Designing a nanobody against the Arf-GAP domain of Xenopus AGAP1

A surface that mixes hydrophobic and charged side chains poses a chemical problem: a binder must exclude water from the former without stranding the latter. The target here is such a surface, on the Arf-GAP domain of Xenopus laevis Arf-GAP with GTPase, ANK repeat and PH domain-containing protein 1. All structures and binding outcomes below are computed, not measured.

Target sequence: ALALQSIRNLPGNSHCVDCDAQSPDWASLNLGALMCIECSGIHRNLGTHLSRVRSLDLDDWPPELIKVMSAIGNELANSVWEGSSQGHVKPCSESPREEKERWIRAKYEQRLFLSPLPCRD

Starting nanobody: QVQLVESGGGVVQPGRSLRLSCAASGFTGILASVGWYRQAPGKQRELVARIYIGTGKTNYADSVKGRFTISRDNSKNTMYLQMNSLKPEDTAVYYCAAITLDDGGWYYQHWGQGTQVTVSS

Backbone model:
Amino acid sequence: ALALQSIRNLPGNSHCVDCDAQSPDWASLNLGALMCIECSGIHRNLGTHLSRVRSLDLDDWPPELIKVMSAIGNELANSVWEGSSQGHVKPCSESPREEKERWIRAKYEQRLFLSPLPCRD
Amino acid sequence: QVQLVESGGGVVQPGRSLRLSCAASGFTGILASVGWYRQAPGKQRELVARIYIGTGKTNYADSVKGRFTISRDNSKNTMYLQMNSLKPEDTAVYYCAAITLDDGGWYYQHWGQGTQVTVSS
């Protein structure tokens, strides 16, 4: 319970990783990210090879999964997965489901927005 | 094979400074973040400082803000932690850590062996 609250408090986790809806209660275990219920449904349609969905509120959480989620969070996840929007517009919480699904599939299925390892000084 | 090697730990008096170094090699995939964690006796390992590679943004634990600075020398694959105004509560084993994203879309967290920092009079 306290460990789950610490996950909610990670940088970026106050808003859905994909649409910025407030107070996301669904996790993707392999992406290390929190998402709203609508985006979680879209993630389920991607399949477990791309996103493994779990409820923060409804499911039991073994310590090893809490550890994974605590290591990442939405800010880190999007620093990688939304490295470049490629001119696409990120949906908001009010966007139609179809727009959210197109964004989510482009982001995770097509990996269109990934940032490669940057060259930096 | 990812290797992280820490150096620079030691015993110092309160108020003094130490600089930790971490030499890194063998990364594959996307390097998502690098950082420092610490673990004091009887306590859980906690994040001290982290750099998100894709954006260059840094995060610090509240207990070290203003005193510790994380930095990275891209040309040498080396990360540093400058620790100023050290306090006895900073005593811990300090671990260099990195997070990579593999081709299959999974994050992996990599750890060094740790370097002891002891702050005592």
């Amino acid at each position: 319970a306290l460990a789950l609250q610490s996950i909610r408090n990670l940088p970026g986790n106050s808003h859905c990783v994909d649409c910025d809806a407030q107070s996301p209660d669904w996790a993707s275990l392999n992406l290390g990210a929190l998402m709203c219920i609508e985006c979680s449904g879209i993630h389920r349609n991607l399949g477990t090879h791309l996103s493994r969905v779990r409820s923060l509120d409804l499911d039991d959480w073994p310590p090893e999964l809490i550890k994974v989620m605590s290591a990442i969070g939405n800010e880190l996840a999007n620093s990688v997965w939304e490295g470049s929007s490629q001119g696409h517009v990120k949906p908001c919480s009010e966007s139609p489901r179809e727009e959210k699904e197109r964004w989510i599939r482009a982001k995770y299925e097509q990996r269109l927005f990934l940032s490669p390892l940057p060259c930096r000084d | 094979q990812v290797q992280l090697v820490e150096s620079g730990g030691g015993v110092v008096q309160p108020g003094r400074s130490l600089r930790l170094s971490c030499a890194a090699s063998g990364f594959t995939g996307i390097l998502a973040s690098v950082g420092w964690y610490r673990q004091a006796p009887g306590k859980q390992r906690e994040l001290v400082a982290r750099i998100y590679i894709g954006t260059g943004k840094t995060n610090y634990a509240d207990s070290v803000k203003g005193r510790f600075t994380i930095s990275r020398d891209n040309s040498k694959n080396t990360m540093y932690l400058q620790m100023n105004s050290l306090k006895p509560e900073d005593t811990a084993v300090y671990y260099c850590a990195a997070i990579t994203l593999d081709d299959g879309g999974w994050y992996y967290q990599h750890w060094g062996q740790g370097t002891q920092v002891t702050v005592s009079s």

The site includes target Ala71, Ile72, Glu75, Leu76, Val80 and Trp81 in helices, and target Asn30, Leu31, Arg52 and Arg111 in loops. Numbering is sequential along each chain, with no antibody scheme. Mutations, and residues not marked as the target's, belong to the nanobody, whose binding loops are CDR1, CDR2 and CDR3. Each mutant is compared with the reference, the best design so far.

1. In CDR1, p.Gly29Met is expected to hurt greatly. Glycine has no stable target contact, and methionine only grazes target Leu117 and Pro118. Meanwhile Ile30 loses its packing against target Val80, and Trp106 against target Asn30. The loop may need glycine's flexibility. The starting design remains the reference.

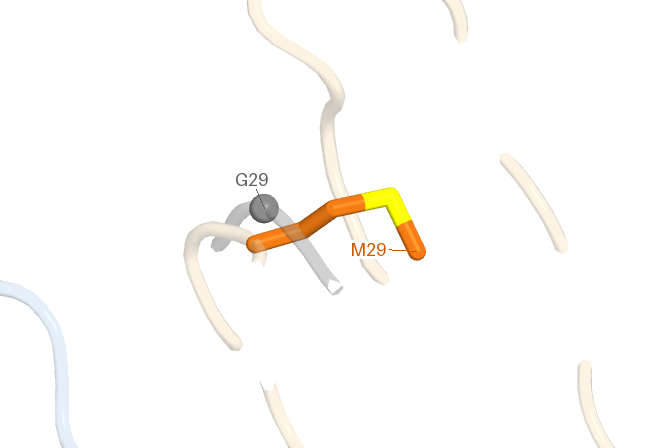
The p.Gly29Met site has no target residue near enough to draw; close-ups show old side chains in gray, new ones in orange and target residues in blue. Here and below, any dashes link polar atoms that lie close in one sampled model; some don't hold up in repeat predictions, and the text doesn't count them.

2. The CDR2 mutation p.Tyr52Arg is expected to hurt severely and is dropped. Tyrosine hydrogen-bonds to target Glu75 and rests against both it and target Leu76. Arginine might seem a natural partner for glutamate, but this mutant cannot be placed reliably on the target. Possibly the position needs nonpolar bulk more than charge.

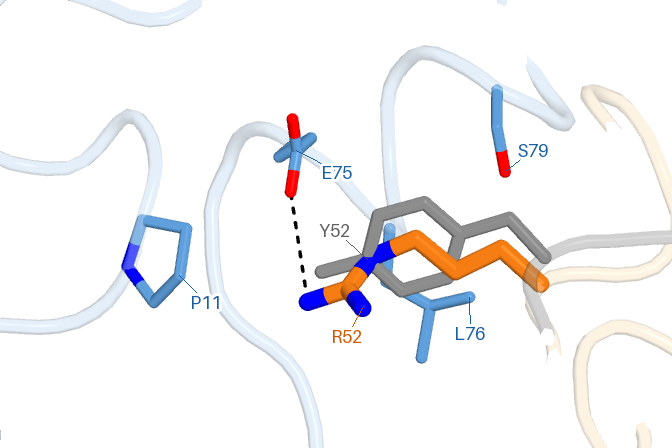
Mutation p.Tyr52Arg is shown with target Pro11, Glu75, Leu76 and Ser79.

3. Combining p.Tyr52Ile and p.Gly54Lys in CDR2 with p.Asp103Ser and p.Gly104Asp in CDR3 is expected to make little difference. Ile52 gives up the hydrogen bond but still covers target Glu75 and Leu76. Lys54 reaches target Ser79 and Gly83 as Thr55 leaves that serine, while the contacts of positions 103 and 104 are unchanged. Gains and losses may cancel, and the reference stands.

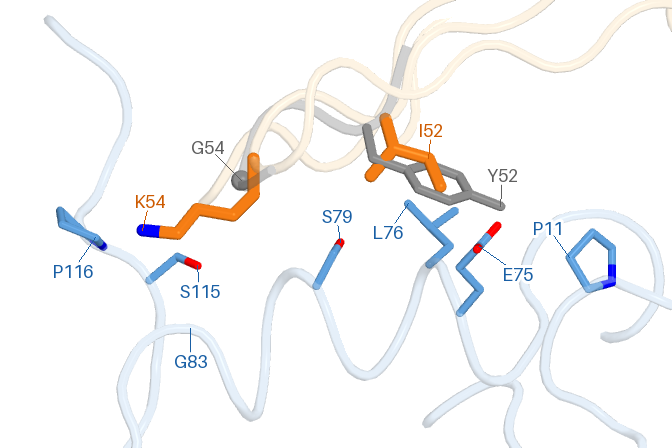
Mutations p.Tyr52Ile and p.Gly54Lys appear with target Glu75, Leu76, Ser79 and Gly83.

4. With p.Ile53Val in CDR2 and p.Gly104Ser in CDR3, predicted binding stays level. Position 53 exchanges glancing contact with target Pro118 and Arg120 for packing against target Pro116. Ser104, like glycine, only skims target His49 and Arg111. These peripheral contacts seem to add little, and neither mutation is kept.

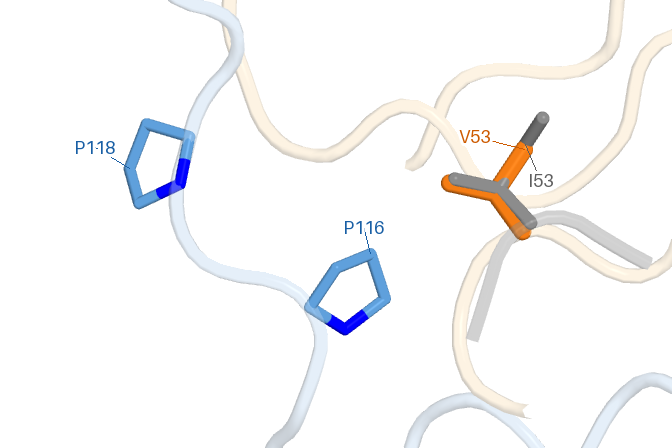
Target Pro116 and Pro118 are drawn beside p.Ile53Val.

5. Together, p.Arg50Phe, p.Ile53Asp and p.Gly54Asp in CDR2 and p.Gly105His in CDR3 are expected to hurt badly. No dependable complex emerges. Phenylalanine cannot reproduce the side-chain hydrogen bond from Arg50 to the backbone of target Ala71, and adjacent aspartates may be costly to desolvate. The blame cannot be divided, and the set is discarded.

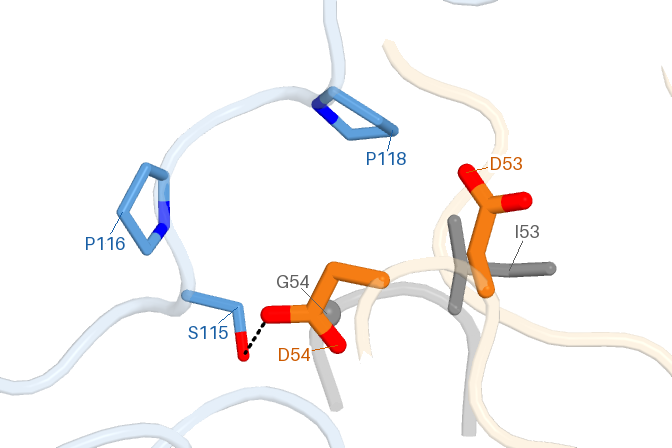
Mutations p.Gly54Asp and p.Ile53Asp appear near target Ser115, Pro116 and Pro118, with the old binder overlaid on the new pose.

6. The CDR3 set p.Asp103Ser, p.Gly104Ala, p.Trp106Glu and p.Tyr107Phe is expected neither to help nor to hurt. Position 106 trades packing against target Asn30 and Arg52 for a salt bridge to that arginine. Position 107 replaces its hydrogen bond to target Trp81 with nonpolar contact. Ser103 and Ala104 keep their predecessors' contacts. A level result can conceal opposing effects; the reference is unchanged.

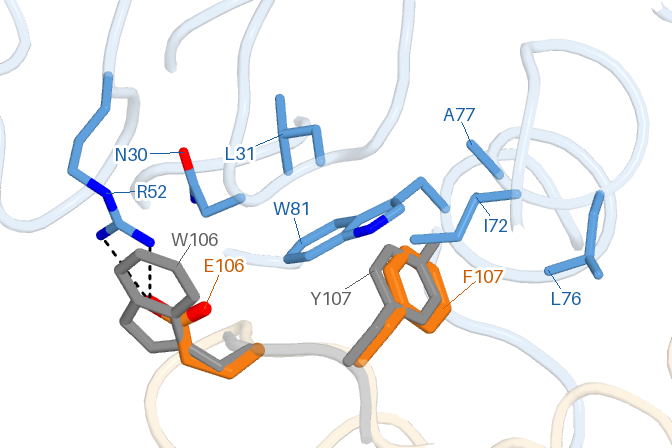
Mutations p.Tyr107Phe and p.Trp106Glu are shown with target Asn30, Leu31, Arg52, Leu76 and Trp81.

7. A mutant carrying p.Gly29Ile and p.Ile30Leu in CDR1, with p.Ile99Thr and p.Gly105Glu in CDR3, is expected to hurt binding greatly and is set aside. In the reference, Ile30 lies against target Val80 and Leu114, and Ile99 against target Ala71. Reshaping these side chains while replacing glycines could spoil the fit, but the modelled placement is too uncertain to tell.

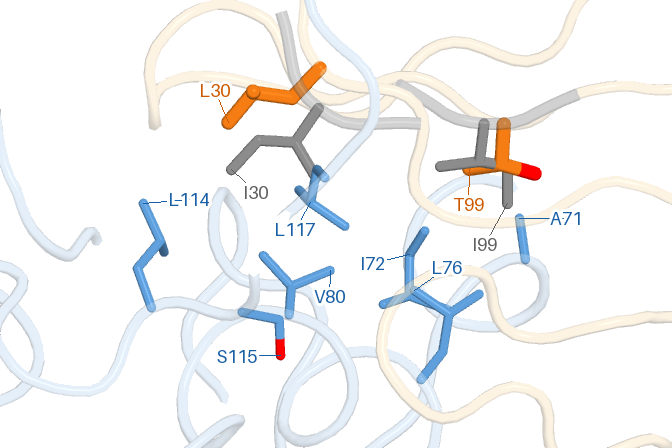
Mutations p.Ile30Leu and p.Ile99Thr appear with target Ala71, Leu76, Val80 and Leu114.

8. The CDR3 pair p.Asp103Ala and p.Tyr107Phe is expected to help, and this mutant becomes the reference. Phe107 loses the hydrogen bond to target Trp81 but extends its packing from target Leu31, Ile72 and Leu76 to target Ala77, Val80 and Trp81. A ring without a hydroxyl plausibly suits this hydrophobic pocket, although mutant 6 shows no net gain with it. Ala103 retains the hydrogen bond to target Arg111, which uses the binder's backbone.

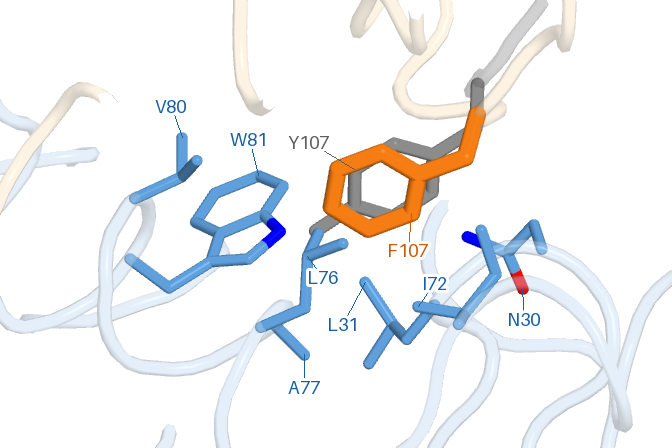
Target Leu31, Ile72, Leu76, Ala77, Val80 and Trp81 are drawn around p.Tyr107Phe.

9. On its own, p.Trp106Asn in CDR3 is expected to hurt. Tryptophan lays a broad ring against target Asn30 and Arg52, which the small, neutral asparagine scarcely reaches. The backbone hydrogen bond from Gly105 to target Asn30 also disappears. Asparagine apparently surrenders packing without offering a salt bridge in return, so tryptophan stays.

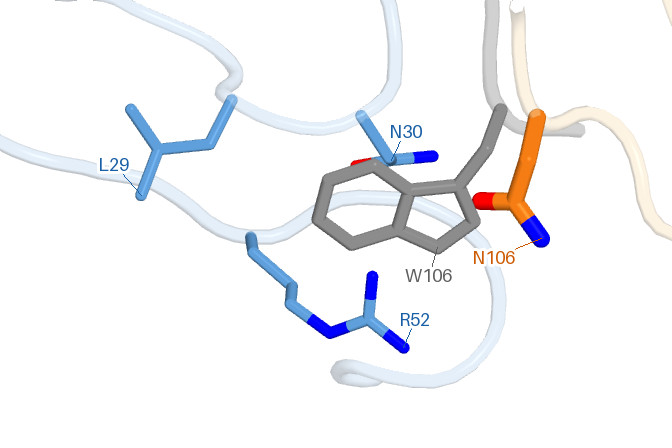
Mutation p.Trp106Asn is shown with target Leu29, Asn30 and Arg52.

10. Introducing p.Lys57Ser in CDR2 alongside p.Ala103Ser, p.Trp106Glu and p.Phe107Tyr in CDR3 is expected to hurt. Ser57 loses lysine's salt bridge to target Glu75, and Tyr107 no longer packs against target Leu76, Ala77 or Val80. Glu106 pairs with target Arg52 and Ser103 preserves its backbone bond, evidently without making up the difference. None is carried forward.

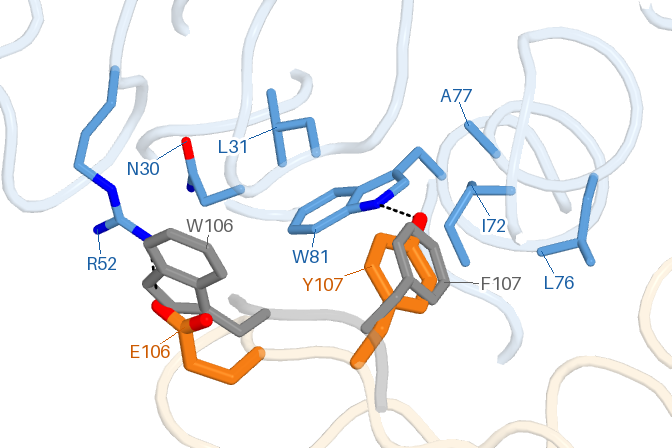
Mutations p.Phe107Tyr and p.Trp106Glu appear with target Leu31, Arg52, Ile72 and Trp81.

11. The lone CDR3 reversion p.Phe107Tyr is expected to hurt. The hydrogen bond to target Trp81 returns, but packing against target Leu76, Ala77 and Val80 is lost. This comparison isolates position 107 and suggests that a snug hydrophobic fit is worth more here than the polar bond. Phenylalanine is retained.

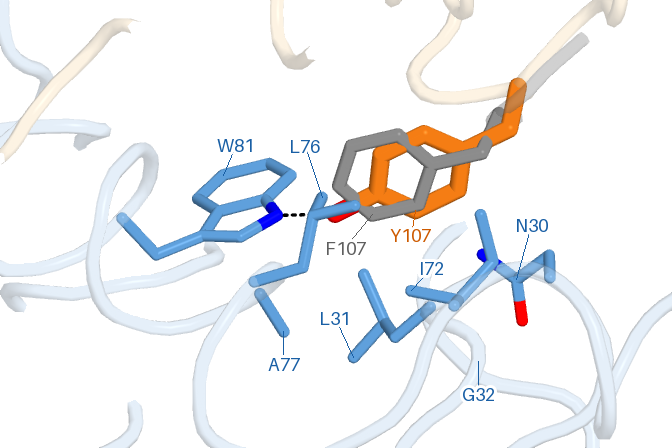
Target Asn30, Leu31, Ile72, Leu76 and Trp81 accompany p.Phe107Tyr.

12. In CDR2, p.Tyr52Leu is expected to help, and it enters the reference. Leucine forfeits the hydrogen bond to target Glu75, keeps packing against target Glu75 and Leu76, and adds target Ser79. Arg50 switches from the backbone of target Ala71 to a salt bridge with target Glu75. A compact nonpolar residue may fit the helix better while leaving the carboxylate to a charged neighbor.

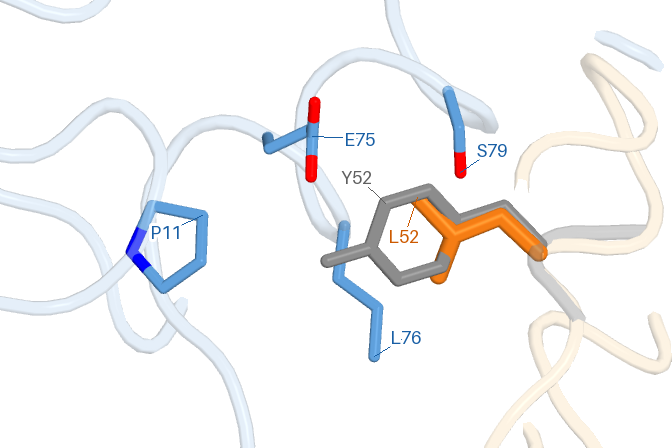
Mutation p.Tyr52Leu is shown with target Pro11, Glu75, Leu76 and Ser79.

13. Taken together, p.Gly54Ile in CDR2 and p.Gly104Ala, p.Trp106Glu and p.Gln109Leu in CDR3 are expected to help slightly. Ile54 meets target Val80 and Ser115, beyond glycine's reach, and Ala104 gains a backbone hydrogen bond to target Arg111. Glu106 replaces ring packing with a salt bridge to target Arg52, while position 109 still only brushes target Ala71. Lost backbone bonds to target Asn30 may limit the gain. All four join the reference, with no individual credit assignable.

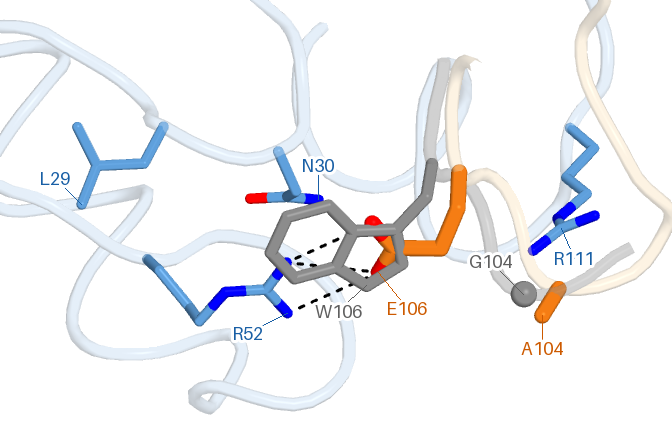
Mutations p.Trp106Glu and p.Gly104Ala appear with target Leu29, Asn30, Arg52 and Arg111.

14. Pairing p.Leu52Arg in CDR2 with p.Leu109Ile in CDR3 is expected to hurt greatly. The new arginine forms a salt bridge to target Glu75, but Arg50 loses its own, along with its contact with target Leu76. Ile109 packs more closely against target Ala71. Mutant 2 makes arginine the likelier cause, perhaps through crowding of positive charges near Arg50 and Lys57. Both mutations are dropped.

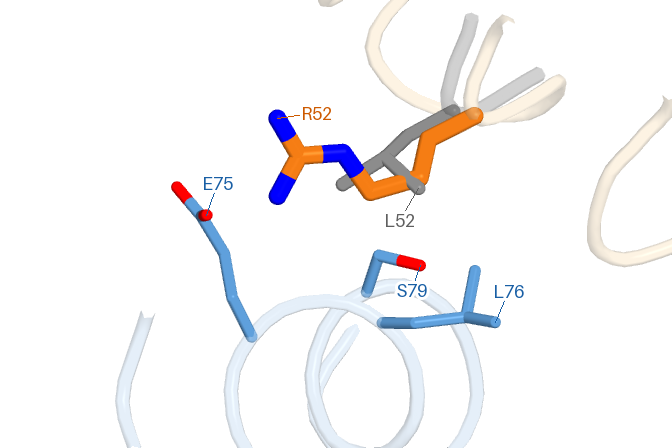
Target Glu75, Leu76 and Ser79 are drawn beside p.Leu52Arg.

15. The CDR1 mutations p.Ile30Val and p.Ser33Trp are expected to hurt severely and are not kept. Val30 loses target Val80 and picks up target Pro118. Trp33 touches target Leu76, as serine does, and hydrogen-bonds to the backbone of target Ala71. However, Arg50, Leu52 and Ile54 all lose some packing, suggesting that the bulky ring displaces CDR2.

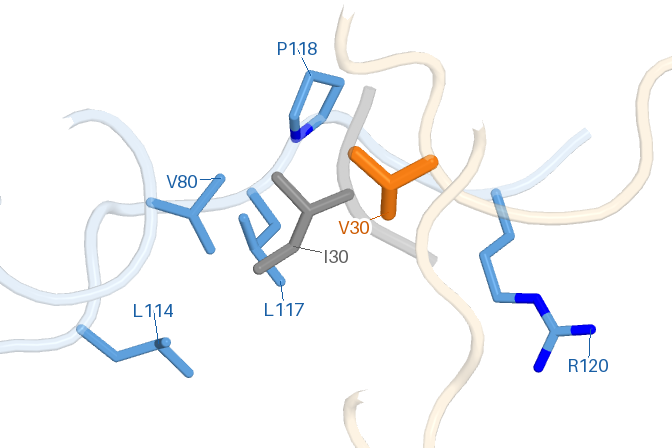
Mutation p.Ile30Val is shown with target Val80, Leu114, Leu117 and Pro118.

16. When p.Ser33Trp in CDR1 accompanies p.Lys57Tyr in CDR2, the pair is expected to hurt badly. No trustworthy binding geometry results. Tyrosine cannot replace lysine's salt bridge to target Glu75, and tryptophan may be too large for serine's place against target Leu76. Neither mutation is tested alone, and the reference holds.

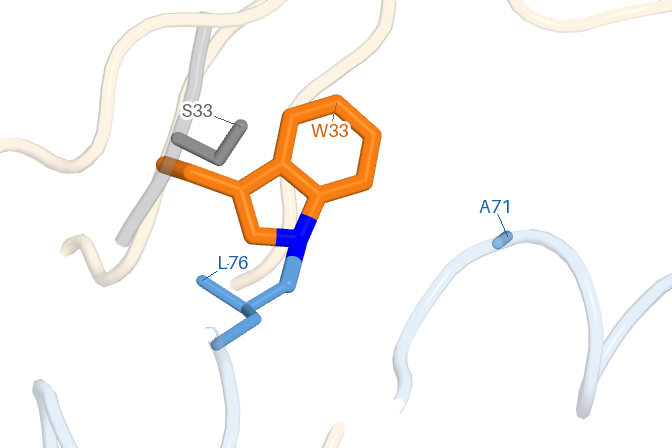
Target Ala71 and Leu76 accompany p.Ser33Trp.

17. From p.Arg50Met in CDR2 and p.Glu106Trp in CDR3, no appreciable change is expected. Met50 hardly reaches target Leu76 and lacks arginine's bonds to target Glu75 and the backbone of target Ile72. Trp106 trades the salt bridge for renewed packing against target Asn30 and Arg52. Either the effects offset each other or both are small; the contacts cannot settle which. The reference is retained.

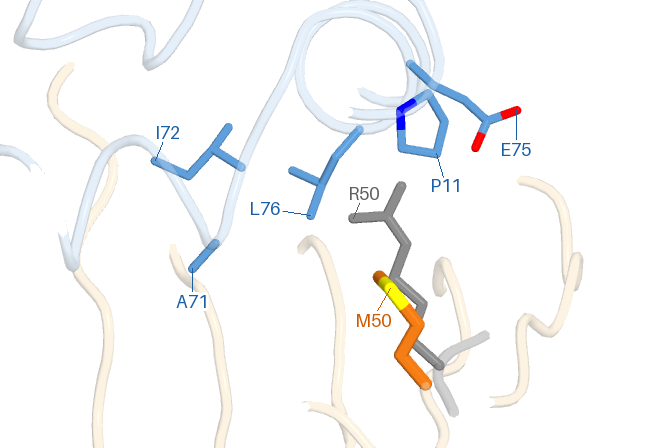
Mutation p.Arg50Met appears with target Ala71, Ile72, Glu75 and Leu76.

18. Adding p.Asn59Tyr in CDR2 and p.Gly105Asp in CDR3 is expected to hurt. Tyr59 preserves the hydrogen bond to target Glu75 and adds packing there and against target Pro11. Asp105 turns glycine's faint contacts into packing against target Trp81 and a salt bridge to target Arg111. Elsewhere, Arg50 loses target Glu75 and Leu76, and Leu52 loses target Ser79. These losses may outweigh the local gains, and neither mutation is adopted.

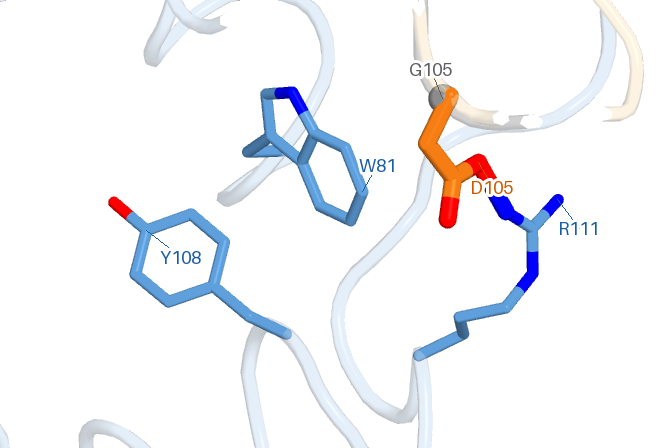
Target Trp81, Tyr108 and Arg111 are drawn around p.Gly105Asp.

The best design overall is mutant 13, predicted to bind far better than the starting nanobody. It carries p.Tyr52Leu, p.Gly54Ile, p.Asp103Ala, p.Gly104Ala, p.Trp106Glu, p.Tyr107Phe and p.Gln109Leu, and its interface is modelled with confidence.

Final sequence: QVQLVESGGGVVQPGRSLRLSCAASGFTGILASVGWYRQAPGKQRELVARILIITGKTNYADSVKGRFTISRDNSKNTMYLQMNSLKPEDTAVYYCAAITLDAAGEFYLHWGQGTQVTVSS

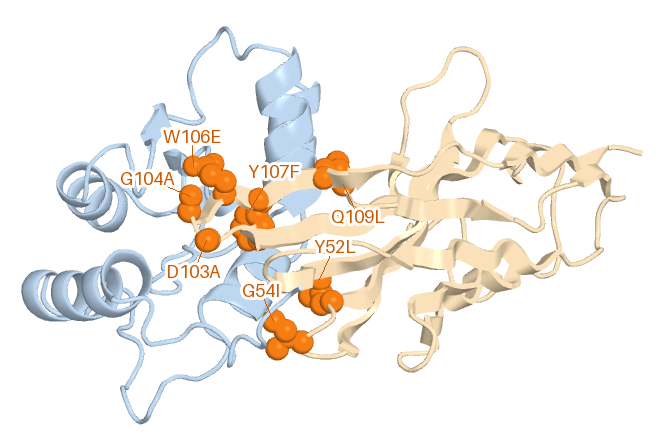
The whole final complex shows the target in pale blue and the binder in pale orange, with side chains that differ from the start as orange spheres.

The predictions favor close nonpolar packing on the target's helices. The clearest evidence is for Phe107 in the pocket of target Leu31, Ile72, Leu76, Ala77 and Trp81, and for Leu52 against target Glu75, Leu76 and Ser79. Each outperforms a hydrogen-bonding tyrosine in a direct comparison. Ile30, Ile54, Ile99 and Leu101 extend this hydrophobic surface, though their separate contributions are untested.

Around that core, the favored design supplies polar partners. Arg50, Lys57 and Asn59 engage target Glu75, although Arg50 is replaceable in at least one combination. Positions 103 and 104 hold target Arg111 through the backbone, so alanine suffices. Facing target Arg52, position 106 appears to accept either a broad aromatic ring or a carboxylate.

The predictions disfavor arginine at binder position 52, methionine at 29, asparagine at 106 and, on evidence from combinations only, tryptophan at 33. They also warn against gaining a new contact at the expense of the existing fit around target Glu75 and Leu76.